# Changing a nanobody against an actinomycete histidine kinase

The starting design was a nanobody (VHH) that sat with its three CDRs and part of its framework against a helix of an actinomycete histidine kinase, while CDR3 reached onto a neighbouring strand. All structures and binding outcomes here were computed, not measured. Numbering is sequential along each chain.

Target sequence: MQSERIDRVIAAVSAVDGVIGLHSAPGVPTTYLPGRIVGGVRLNDSGGKVHVVLELRSALLETAERVRQAASVAAGVPVDVVVGDVAAPESLSSPTPRSEQ

Starting design: QVQLQESGGGLVQPGGSLRLSCAASGFTSDDALMSWVRQAPGEGREWVSSIASYNGNIYYADSVKGRFTIARDNVKNTLYLLMDSLKSDDTAVYYCARIDLNSPRPRYKYWGQGTQVTVSS

This is the structural model for those sequences.
Amino acid sequence: MQSERIDRVIAAVSAVDGVIGLHSAPGVPTTYLPGRIVGGVRLNDSGGKVHVVLELRSALLETAERVRQAASVAAGVPVDVVVGDVAAPESLSSPTPRSEQ
Amino acid sequence: QVQLQESGGGLVQPGGSLRLSCAASGFTSDDALMSWVRQAPGEGREWVSSIASYNGNIYYADSVKGRFTIARDNVKNTLYLLMDSLKSDDTAVYYCARIDLNSPRPRYKYWGQGTQVTVSS
């Protein structure tokens, strides 16, 4: 039940366009499950928290709101969102080389 | 190496059915979520369904529960989405994607190119 809710939230939040992933850093909300420690998400009966890493783009607040909605629907309770970091999109792993001269 | 490729999309009438396939290669059976994610025109991405490789648990978004069935053939390393009772708001590009749950930052690292599902009256 708890692992199902956590996995649903992970799946739903990570699917939002502009989300790189959960924020794995010291001090993030953490869930302890049998055999697993899940950083970046914590849920209880009345609410939850998710910390995410977002792509650097012009619509960061809009992305964060979509994360909040997706997480809340998946968890079945209101979920607060913290943007813990902003990073370059993964699709830029091979930037166009500068043709020089 | 590692790749995902979706197929099986098409045009159907409301109430119709489709089966999507996602051929996956190079993946292990480690702690992963294999997922279907869709994106309707002009909208953000929406998670549809996942299966956890480590225990076989299956998860659905409320909007598709009871109508869609996710399944995995471990021998062929293929993920399926059986869609029944399709509605016009199921119209979207459907993507297959994978999260490695043992990663320090769980995320969908690779996505297929998507397959179009269109439900029109």

Along the helix, binder Tyr59 lay against target Glu4, Asp7 and Arg8, while binder Leu33, Val37, Trp47 and Tyr108 covered the patch around target Ala11, Ala12 and Ala15. Binder Tyr54 hydrogen-bonded to target Asp7 and Arg36, and binder Arg45 formed a salt bridge with target Asp17. On the strand, binder Pro106 and Arg107 met target Leu22 and Ile20.

## 1. Positions 53 and 106

The first step gave the binder leucine in place of Ser53, which had no steady contact, and glycine in place of Pro106, which rested on target Leu22. The mutant was predicted to be affinity-reducing, so the start remained the baseline. No reliable pose emerged. Glycine may have both removed nonpolar packing and loosened CDR3.

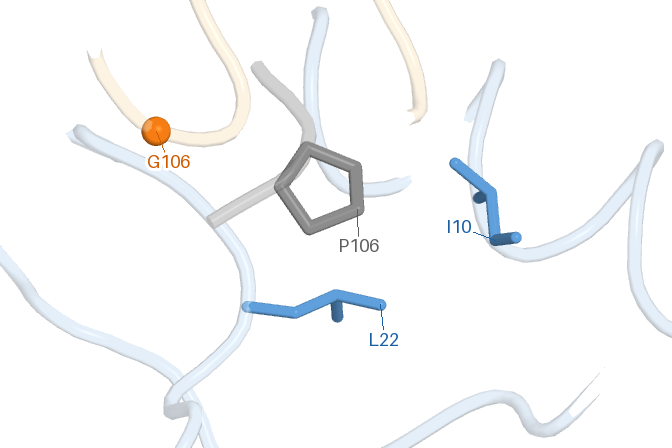
Glycine (orange) in place of Pro106 (gray), overlaid on the earlier pose, with target Ile10 and Leu22 (blue). These views use one predicted model apiece and draw its polar contacts as dashes; the discussion ignores those that don't recur across predictions.

## 2. Positions 50 and 59

Isoleucine went in place of Ser50, which grazed target Ala11, and arginine in place of Tyr59, which covered target Glu4, Asp7 and Arg8. For predicted binding, the pair was harmful. The binder could not be placed confidently. Arginine may have been repelled by target Arg8, or isoleucine may have crowded the helix.

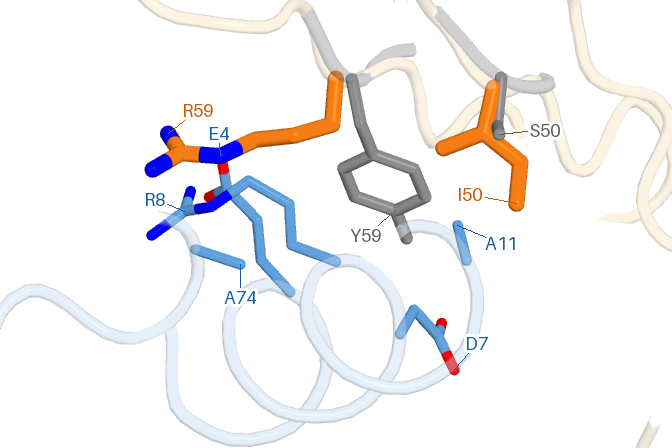
Arginine in place of Tyr59 and isoleucine in place of Ser50, overlaid on the earlier pose, with target Glu4, Asp7, Arg8 and Ala11.

## 3. Positions 35 and 108

This step put glycine in place of Ser35, which brushed target Ala11, and arginine in place of Tyr108, which covered target Ala11, Ser14 and Ala15 and hydrogen-bonded to the Ala11 backbone. Predicted affinity showed a steep decline from the baseline, and the pose was uncertain. A flexible, charged side chain probably suited the alanine patch less than a flat ring did.

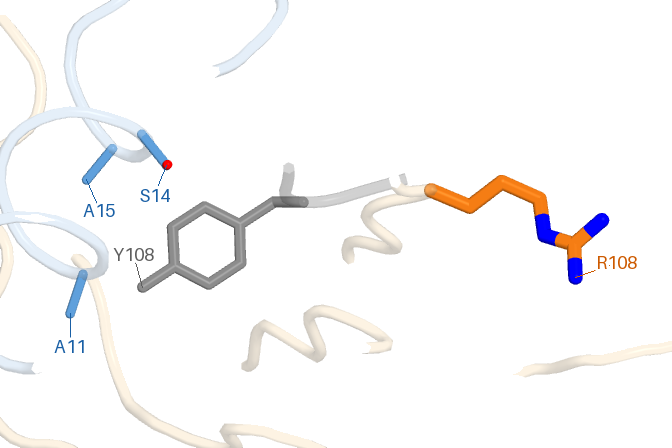
Arginine in place of Tyr108, overlaid on the earlier pose, with target Ala11, Ser14 and Ala15.

## 4. Positions 35 and 108

Lysine went in place of both Ser35 and Tyr108, the same neighbours of target Ala11. Computationally, this binder bound very unfavorably compared with the baseline. It had no dependable pose, perhaps because two charges would have been buried against a largely nonpolar surface.

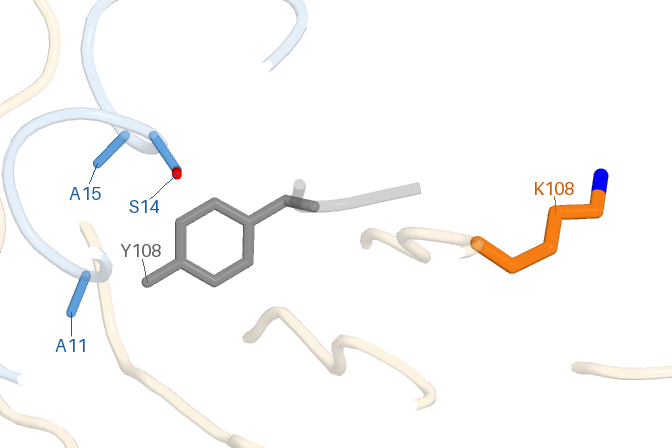
Lysine in place of Tyr108, overlaid on the earlier pose, with target Ala11, Ser14 and Ala15.

## 5. Position 101

Alanine went in place of Leu101, which leaned on target Arg36. With this change, the binder was expected to bind more tightly, and it became the baseline.

Alanine made no steady contact, but binder Tyr54 now packed against target Arg36, and binder Asn55 hydrogen-bonded to target Asp7. Binder Leu33 and Ile99 lost their packing on target Asp7 and Ile10, respectively. The smaller side chain may have let CDR2 settle against this polar patch.

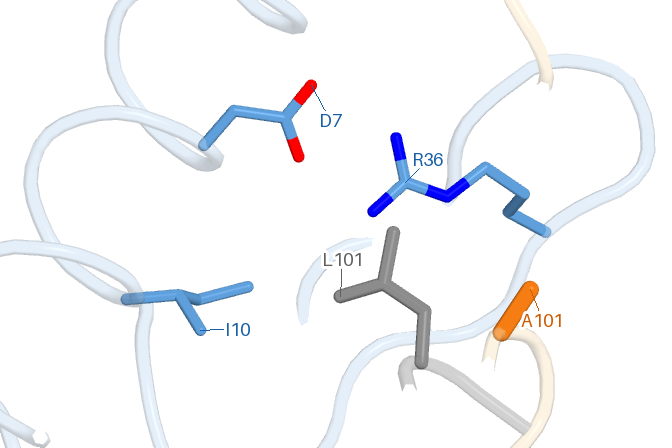
Alanine in place of Leu101, with target Asp7, Ile10 and Arg36.

## 6. Positions 50 and 59

Isoleucine went in place of both Ser50, which grazed target Ala11, and Tyr59, whose packing on the helix now included a hydrogen bond to target Asp7. The prediction classed the mutant as strongly affinity-reducing, with no reliable pose. Isoleucine offers neither a broad ring nor a hydroxyl, which probably mattered at position 59, though bulk at position 50 could also have hurt.

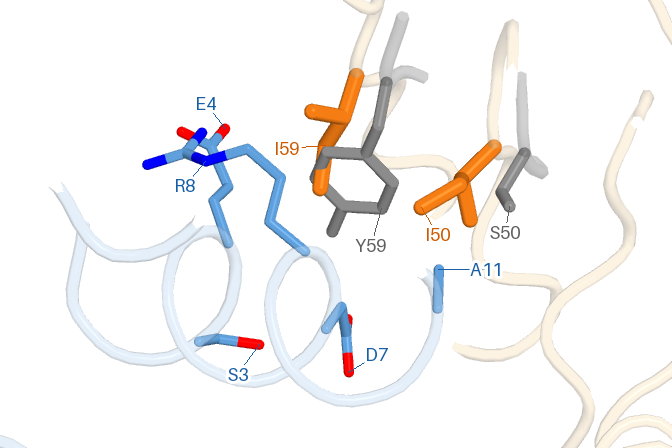
Isoleucine in place of Tyr59 and Ser50, with target Glu4, Asp7, Arg8 and Ala11.

## 7. Position 29

This step put phenylalanine in place of Ser29, a CDR1 residue without steady target contact. The change was harmful to modelled binding. Phenylalanine made no lasting contact either. Binder Leu33 lost target Ala11 and binder Ile99 regained target Ile10, suggesting an indirect effect through loop shape.

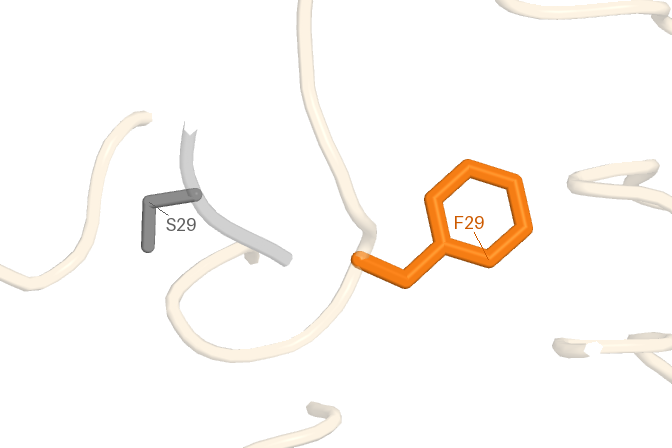
Phenylalanine in place of Ser29, with the old binder overlaid on the new pose and no target residue close enough to draw.

## 8. Positions 59 and 107

Glutamate went in place of Tyr59, which lay on target Glu4, Asp7 and Arg8, and lysine in place of Arg107, which lay on target Ile20. Computed affinity fell far below the baseline, and the pose was unresolved. A likely cause was exchanging the ring for a negative charge beside two target acids, although the lysine was not tested alone.

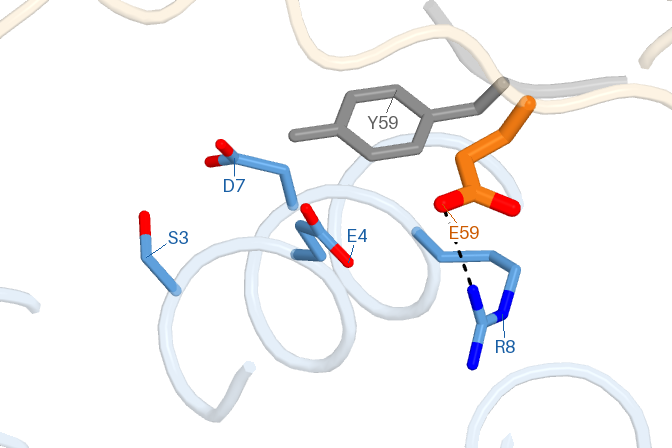
Glutamate in place of Tyr59, with target Glu4, Asp7 and Arg8.

## 9. Positions 105 and 110

CDR3 received leucine in place of Arg105, which skimmed target Leu22 and Ser24, and asparagine in place of Tyr110, which had no steady contact. Computationally, the variant bound unfavorably compared with the baseline. Leucine only brushed target Leu22, His23 and Ser24, asparagine stayed off the target, and binder Asn55 lost its hydrogen bond to target Asp7. The tyrosine may have been supporting the loop.

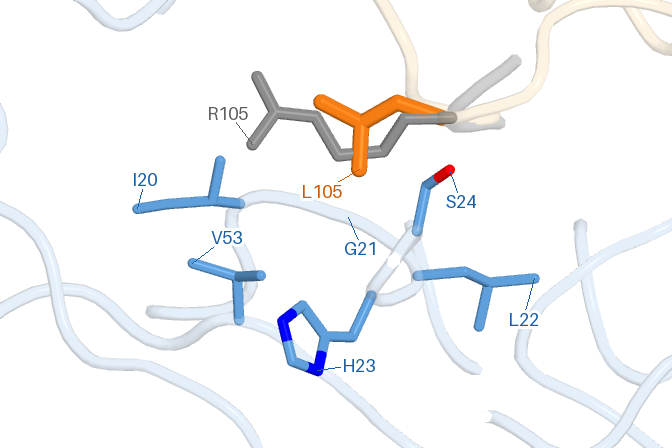
Leucine in place of Arg105, with target Leu22, His23 and Ser24.

## 10. Positions 106 and 108

Leucine went in place of Pro106, which met target Leu22 through packing and a backbone hydrogen bond, and phenylalanine in place of Tyr108, which covered the target's alanine patch. The binder was expected to bind about as tightly, and the baseline stayed.

Leucine packed against target Ile10 and Leu22 and made a backbone hydrogen bond to target Ser14. Phenylalanine kept the ring's packing but lost the bond to target Ala11. Elsewhere, binder Asp62 gained a salt bridge with target Arg8, while binder Pro104 lost its bond to target Ser24. Gains and losses may have cancelled.

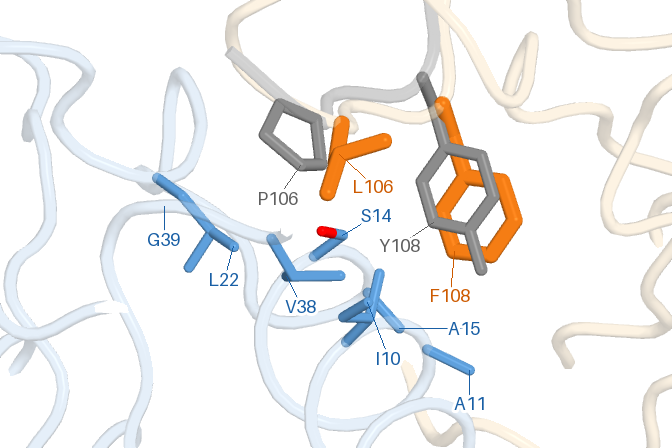
Leucine in place of Pro106 and phenylalanine in place of Tyr108, with target Ile10, Ala11, Ser14, Ala15 and Leu22.

## 11. Positions 33 and 108

This step put isoleucine in place of Leu33 and phenylalanine in place of Tyr108, both of which touched target Ala11. The mutant was predicted to be strongly affinity-reducing and could not be placed reliably. Since phenylalanine had been tolerated in step 10, isoleucine's branching near the backbone may have fitted poorly, or the lost hydroxyl may have gone uncompensated here.

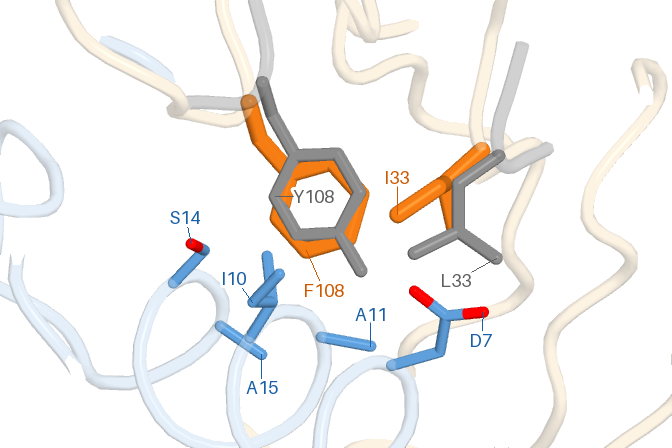
Phenylalanine in place of Tyr108 and isoleucine in place of Leu33, with target Asp7, Ile10, Ala11, Ser14 and Ala15.

## 12. Positions 57 and 110

Lysine went in place of Asn57, which grazed target Glu4, and isoleucine in place of Tyr110, which lacked steady contact. For predicted binding, the pair was harmful. Lysine formed a salt bridge with target Glu4, and isoleucine made no lasting contact. CDR3 traded a backbone hydrogen bond to target Ser24 for others to target Arg36 and Gly39, and binder Asn55 lost its bond to target Asp7. This rearrangement may have outweighed the salt bridge.

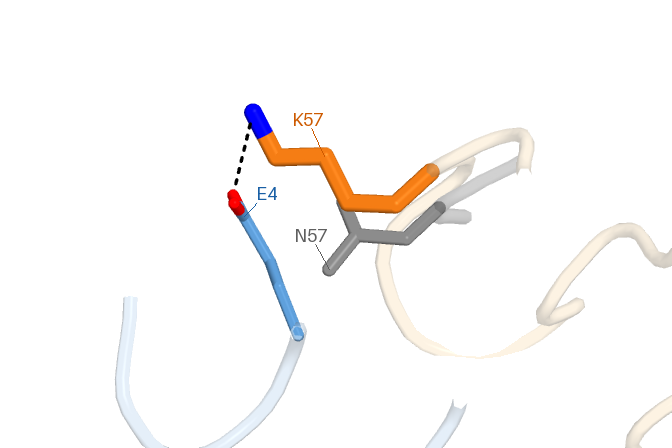
Lysine in place of Asn57, with target Glu4.

## 13. Position 110

The only change was arginine in place of Tyr110, which had no steady partner on the target. Predicted affinity declined from the baseline. Arginine found no partner either. Binder Trp47 gained target Arg8, but binder Tyr54 and Asn55 lost contacts with target Asp7, and binder Tyr108 lost its packing on target Ala11. Tyr110 therefore seemed to help position other binder residues.

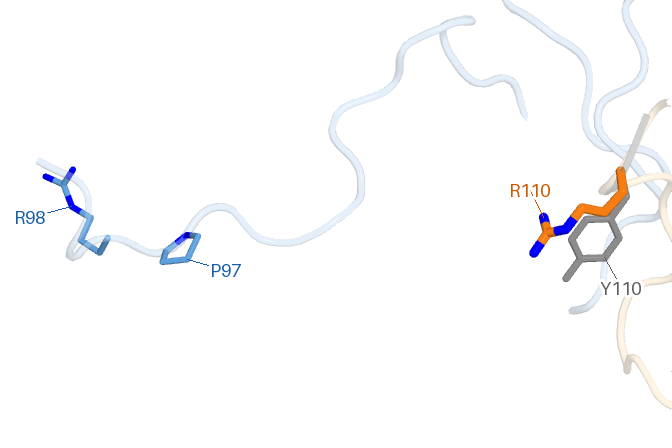
Arginine in place of Tyr110, with target Pro97 and Arg98.

## 14. Positions 31 and 58

Asparagine went in place of Asp31 in CDR1 and threonine in place of Ile58 in CDR2, where neither old residue steadily touched the target. Computationally, this binder bound favorably compared with the baseline, and both changes were carried forward. The new residues also stayed off the target, so contacts did not explain the gain.

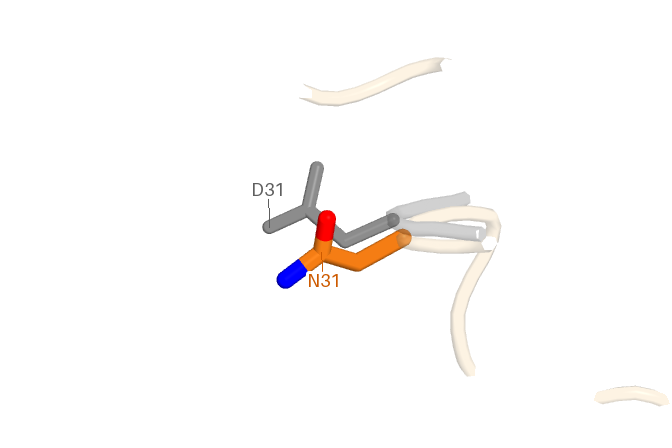
Asparagine in place of Asp31, with no target residue close enough to draw.

## 15. Positions 55 and 101

This step put aspartate in place of Asn55, by now only brushing target Asp7, and leucine back in place of Ala101, which had no steady contact. The binder was expected to bind much less tightly. Aspartate sat near the like charge of target Glu4. Leucine packed against target Asp7 and Arg36, while binder Tyr54 lost its packing on that arginine. Repulsion and the reversal of step 5 probably both contributed.

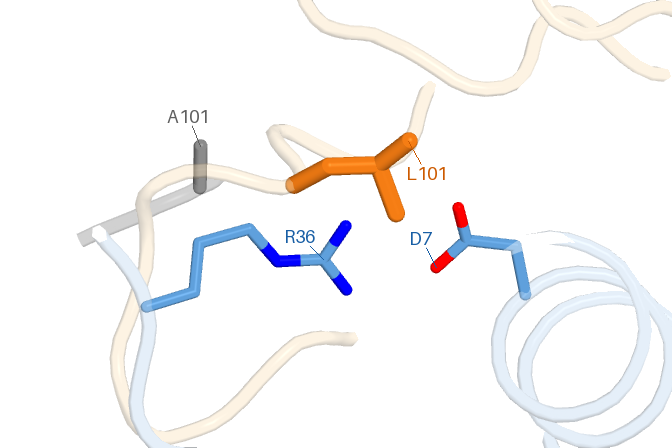
Leucine in place of Ala101, with target Asp7 and Arg36.

## 16. Positions 53 and 106

Leucine went in place of both Ser53, which lacked steady contact, and Pro106, which rested on target Leu22 and bonded to its backbone. The mutant was predicted to be affinity-enhancing and became the baseline.

Binder Leu53 made no lasting contact, whereas Leu106 spanned target Ile10 and Leu22. Binder Leu33 shifted from target Ala11 to Ile10, and binder Tyr54 lost packing on target Asp7. Step 1 had paired the same Leu53 with glycine, so fuller hydrophobic packing at position 106 was a plausible reason, though neither change was isolated.

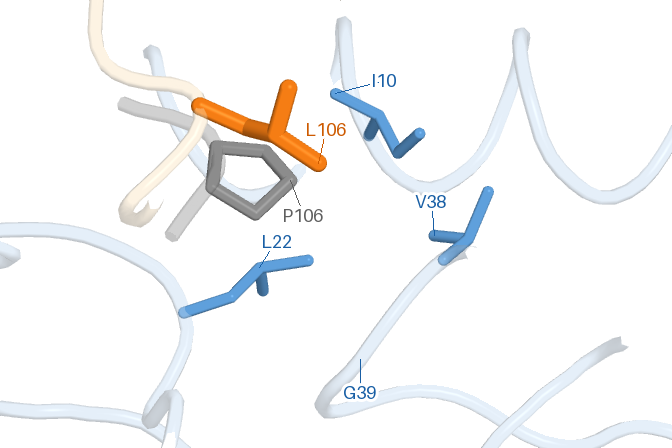
Leucine in place of Pro106, with target Ile10, Leu22, Val38 and Gly39.

## 17. Position 107

Histidine went in place of Arg107, which lay on target Ile20 and now formed a salt bridge with target Glu90. For modelled binding, the change was inconsequential, and arginine was kept. Histidine only skimmed target Ser14, Ile20 and Gly21, suggesting that the arginine's contacts added little.

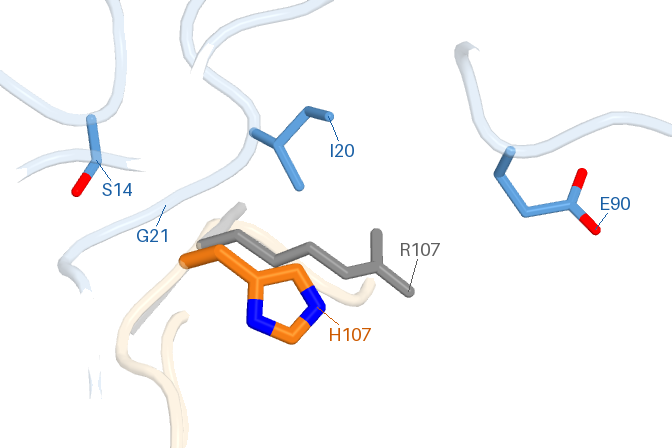
Histidine in place of Arg107, with target Ser14, Ile20, Gly21 and Glu90.

## 18. Positions 54 and 57

Glutamine went in place of Tyr54, which hydrogen-bonded to target Asp7 and Arg36 and lay against the latter, and aspartate in place of Asn57, which grazed target Glu4. Computed affinity declined from the baseline. Glutamine held no steady contact, aspartate sat near target Glu4, and binder Arg45 lost a hydrogen bond to the backbone of target Ala15. Both the missing ring and charge repulsion may have hurt.

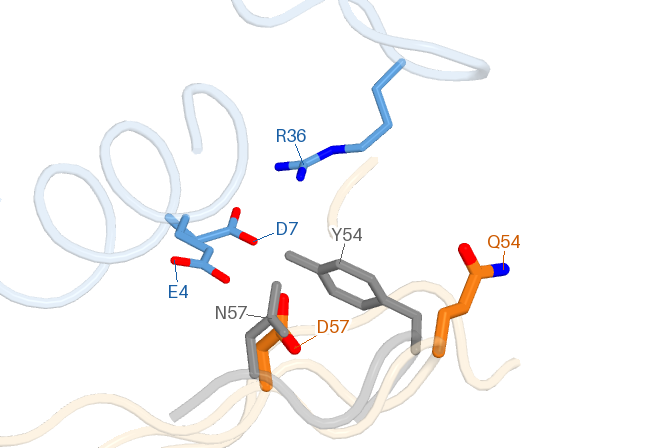
Glutamine in place of Tyr54 and aspartate in place of Asn57, with target Glu4, Asp7 and Arg36.

## 19. Positions 59 and 107

Lysine went in place of Tyr59, which covered target Glu4, Asp7 and Arg8, and tryptophan in place of Arg107, which met target Ile20 and Glu90. Computationally, the variant bound far less favorably than the baseline and had no trustworthy pose. Because position 107 had tolerated histidine, losing the tyrosine was the likelier cause, although tryptophan's bulk could have added to it.

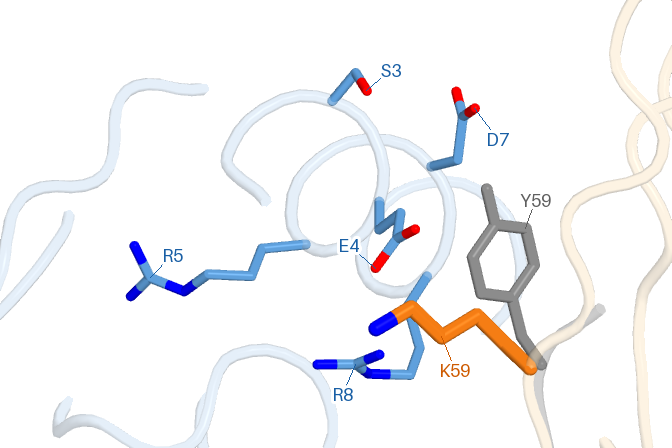
Lysine in place of Tyr59, overlaid on the earlier pose, with target Glu4, Asp7 and Arg8.

## The resulting design and what the target favored

The best design came from step 16 and was predicted to bind far better than the start. It carried asparagine in place of Asp31, leucine in place of Ser53, threonine in place of Ile58, alanine in place of Leu101 and leucine in place of Pro106.

Final design: QVQLQESGGGLVQPGGSLRLSCAASGFTSDNALMSWVRQAPGEGREWVSSIALYNGNTYYADSVKGRFTIARDNVKNTLYLLMDSLKSDDTAVYYCARIDANSPRLRYKYWGQGTQVTVSS

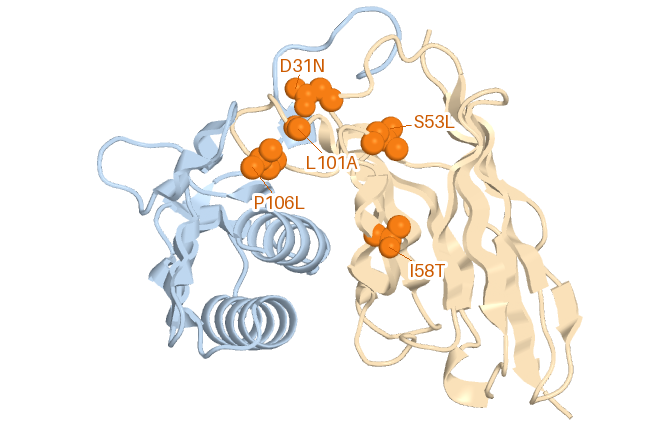
The final complex, with the target pale blue, the binder pale orange and the changed side chains as orange spheres.

The predictions favored aromatic binder residues along the target helix: Tyr59 over Glu4, Asp7 and Arg8, Tyr54 between Asp7 and Arg36, and a ring at position 108 over Ala11, Ser14 and Ala15. Each was only ever changed alongside another residue. Binder Leu33 and the untested framework residues Val37, Arg45 and Trp47 completed that face.

In CDR3, the predictions favored a small side chain at position 101, leucine at 106 against target Ile10 and Leu22, and tyrosine at 110, apparently for support. Position 107 accepted arginine or histidine. They disfavored designs with acids at binder positions 55, 57 or 59 near target Glu4, positive charges at 59 or 108, isoleucine at 33 or 50, phenylalanine at 29, or glycine at 106.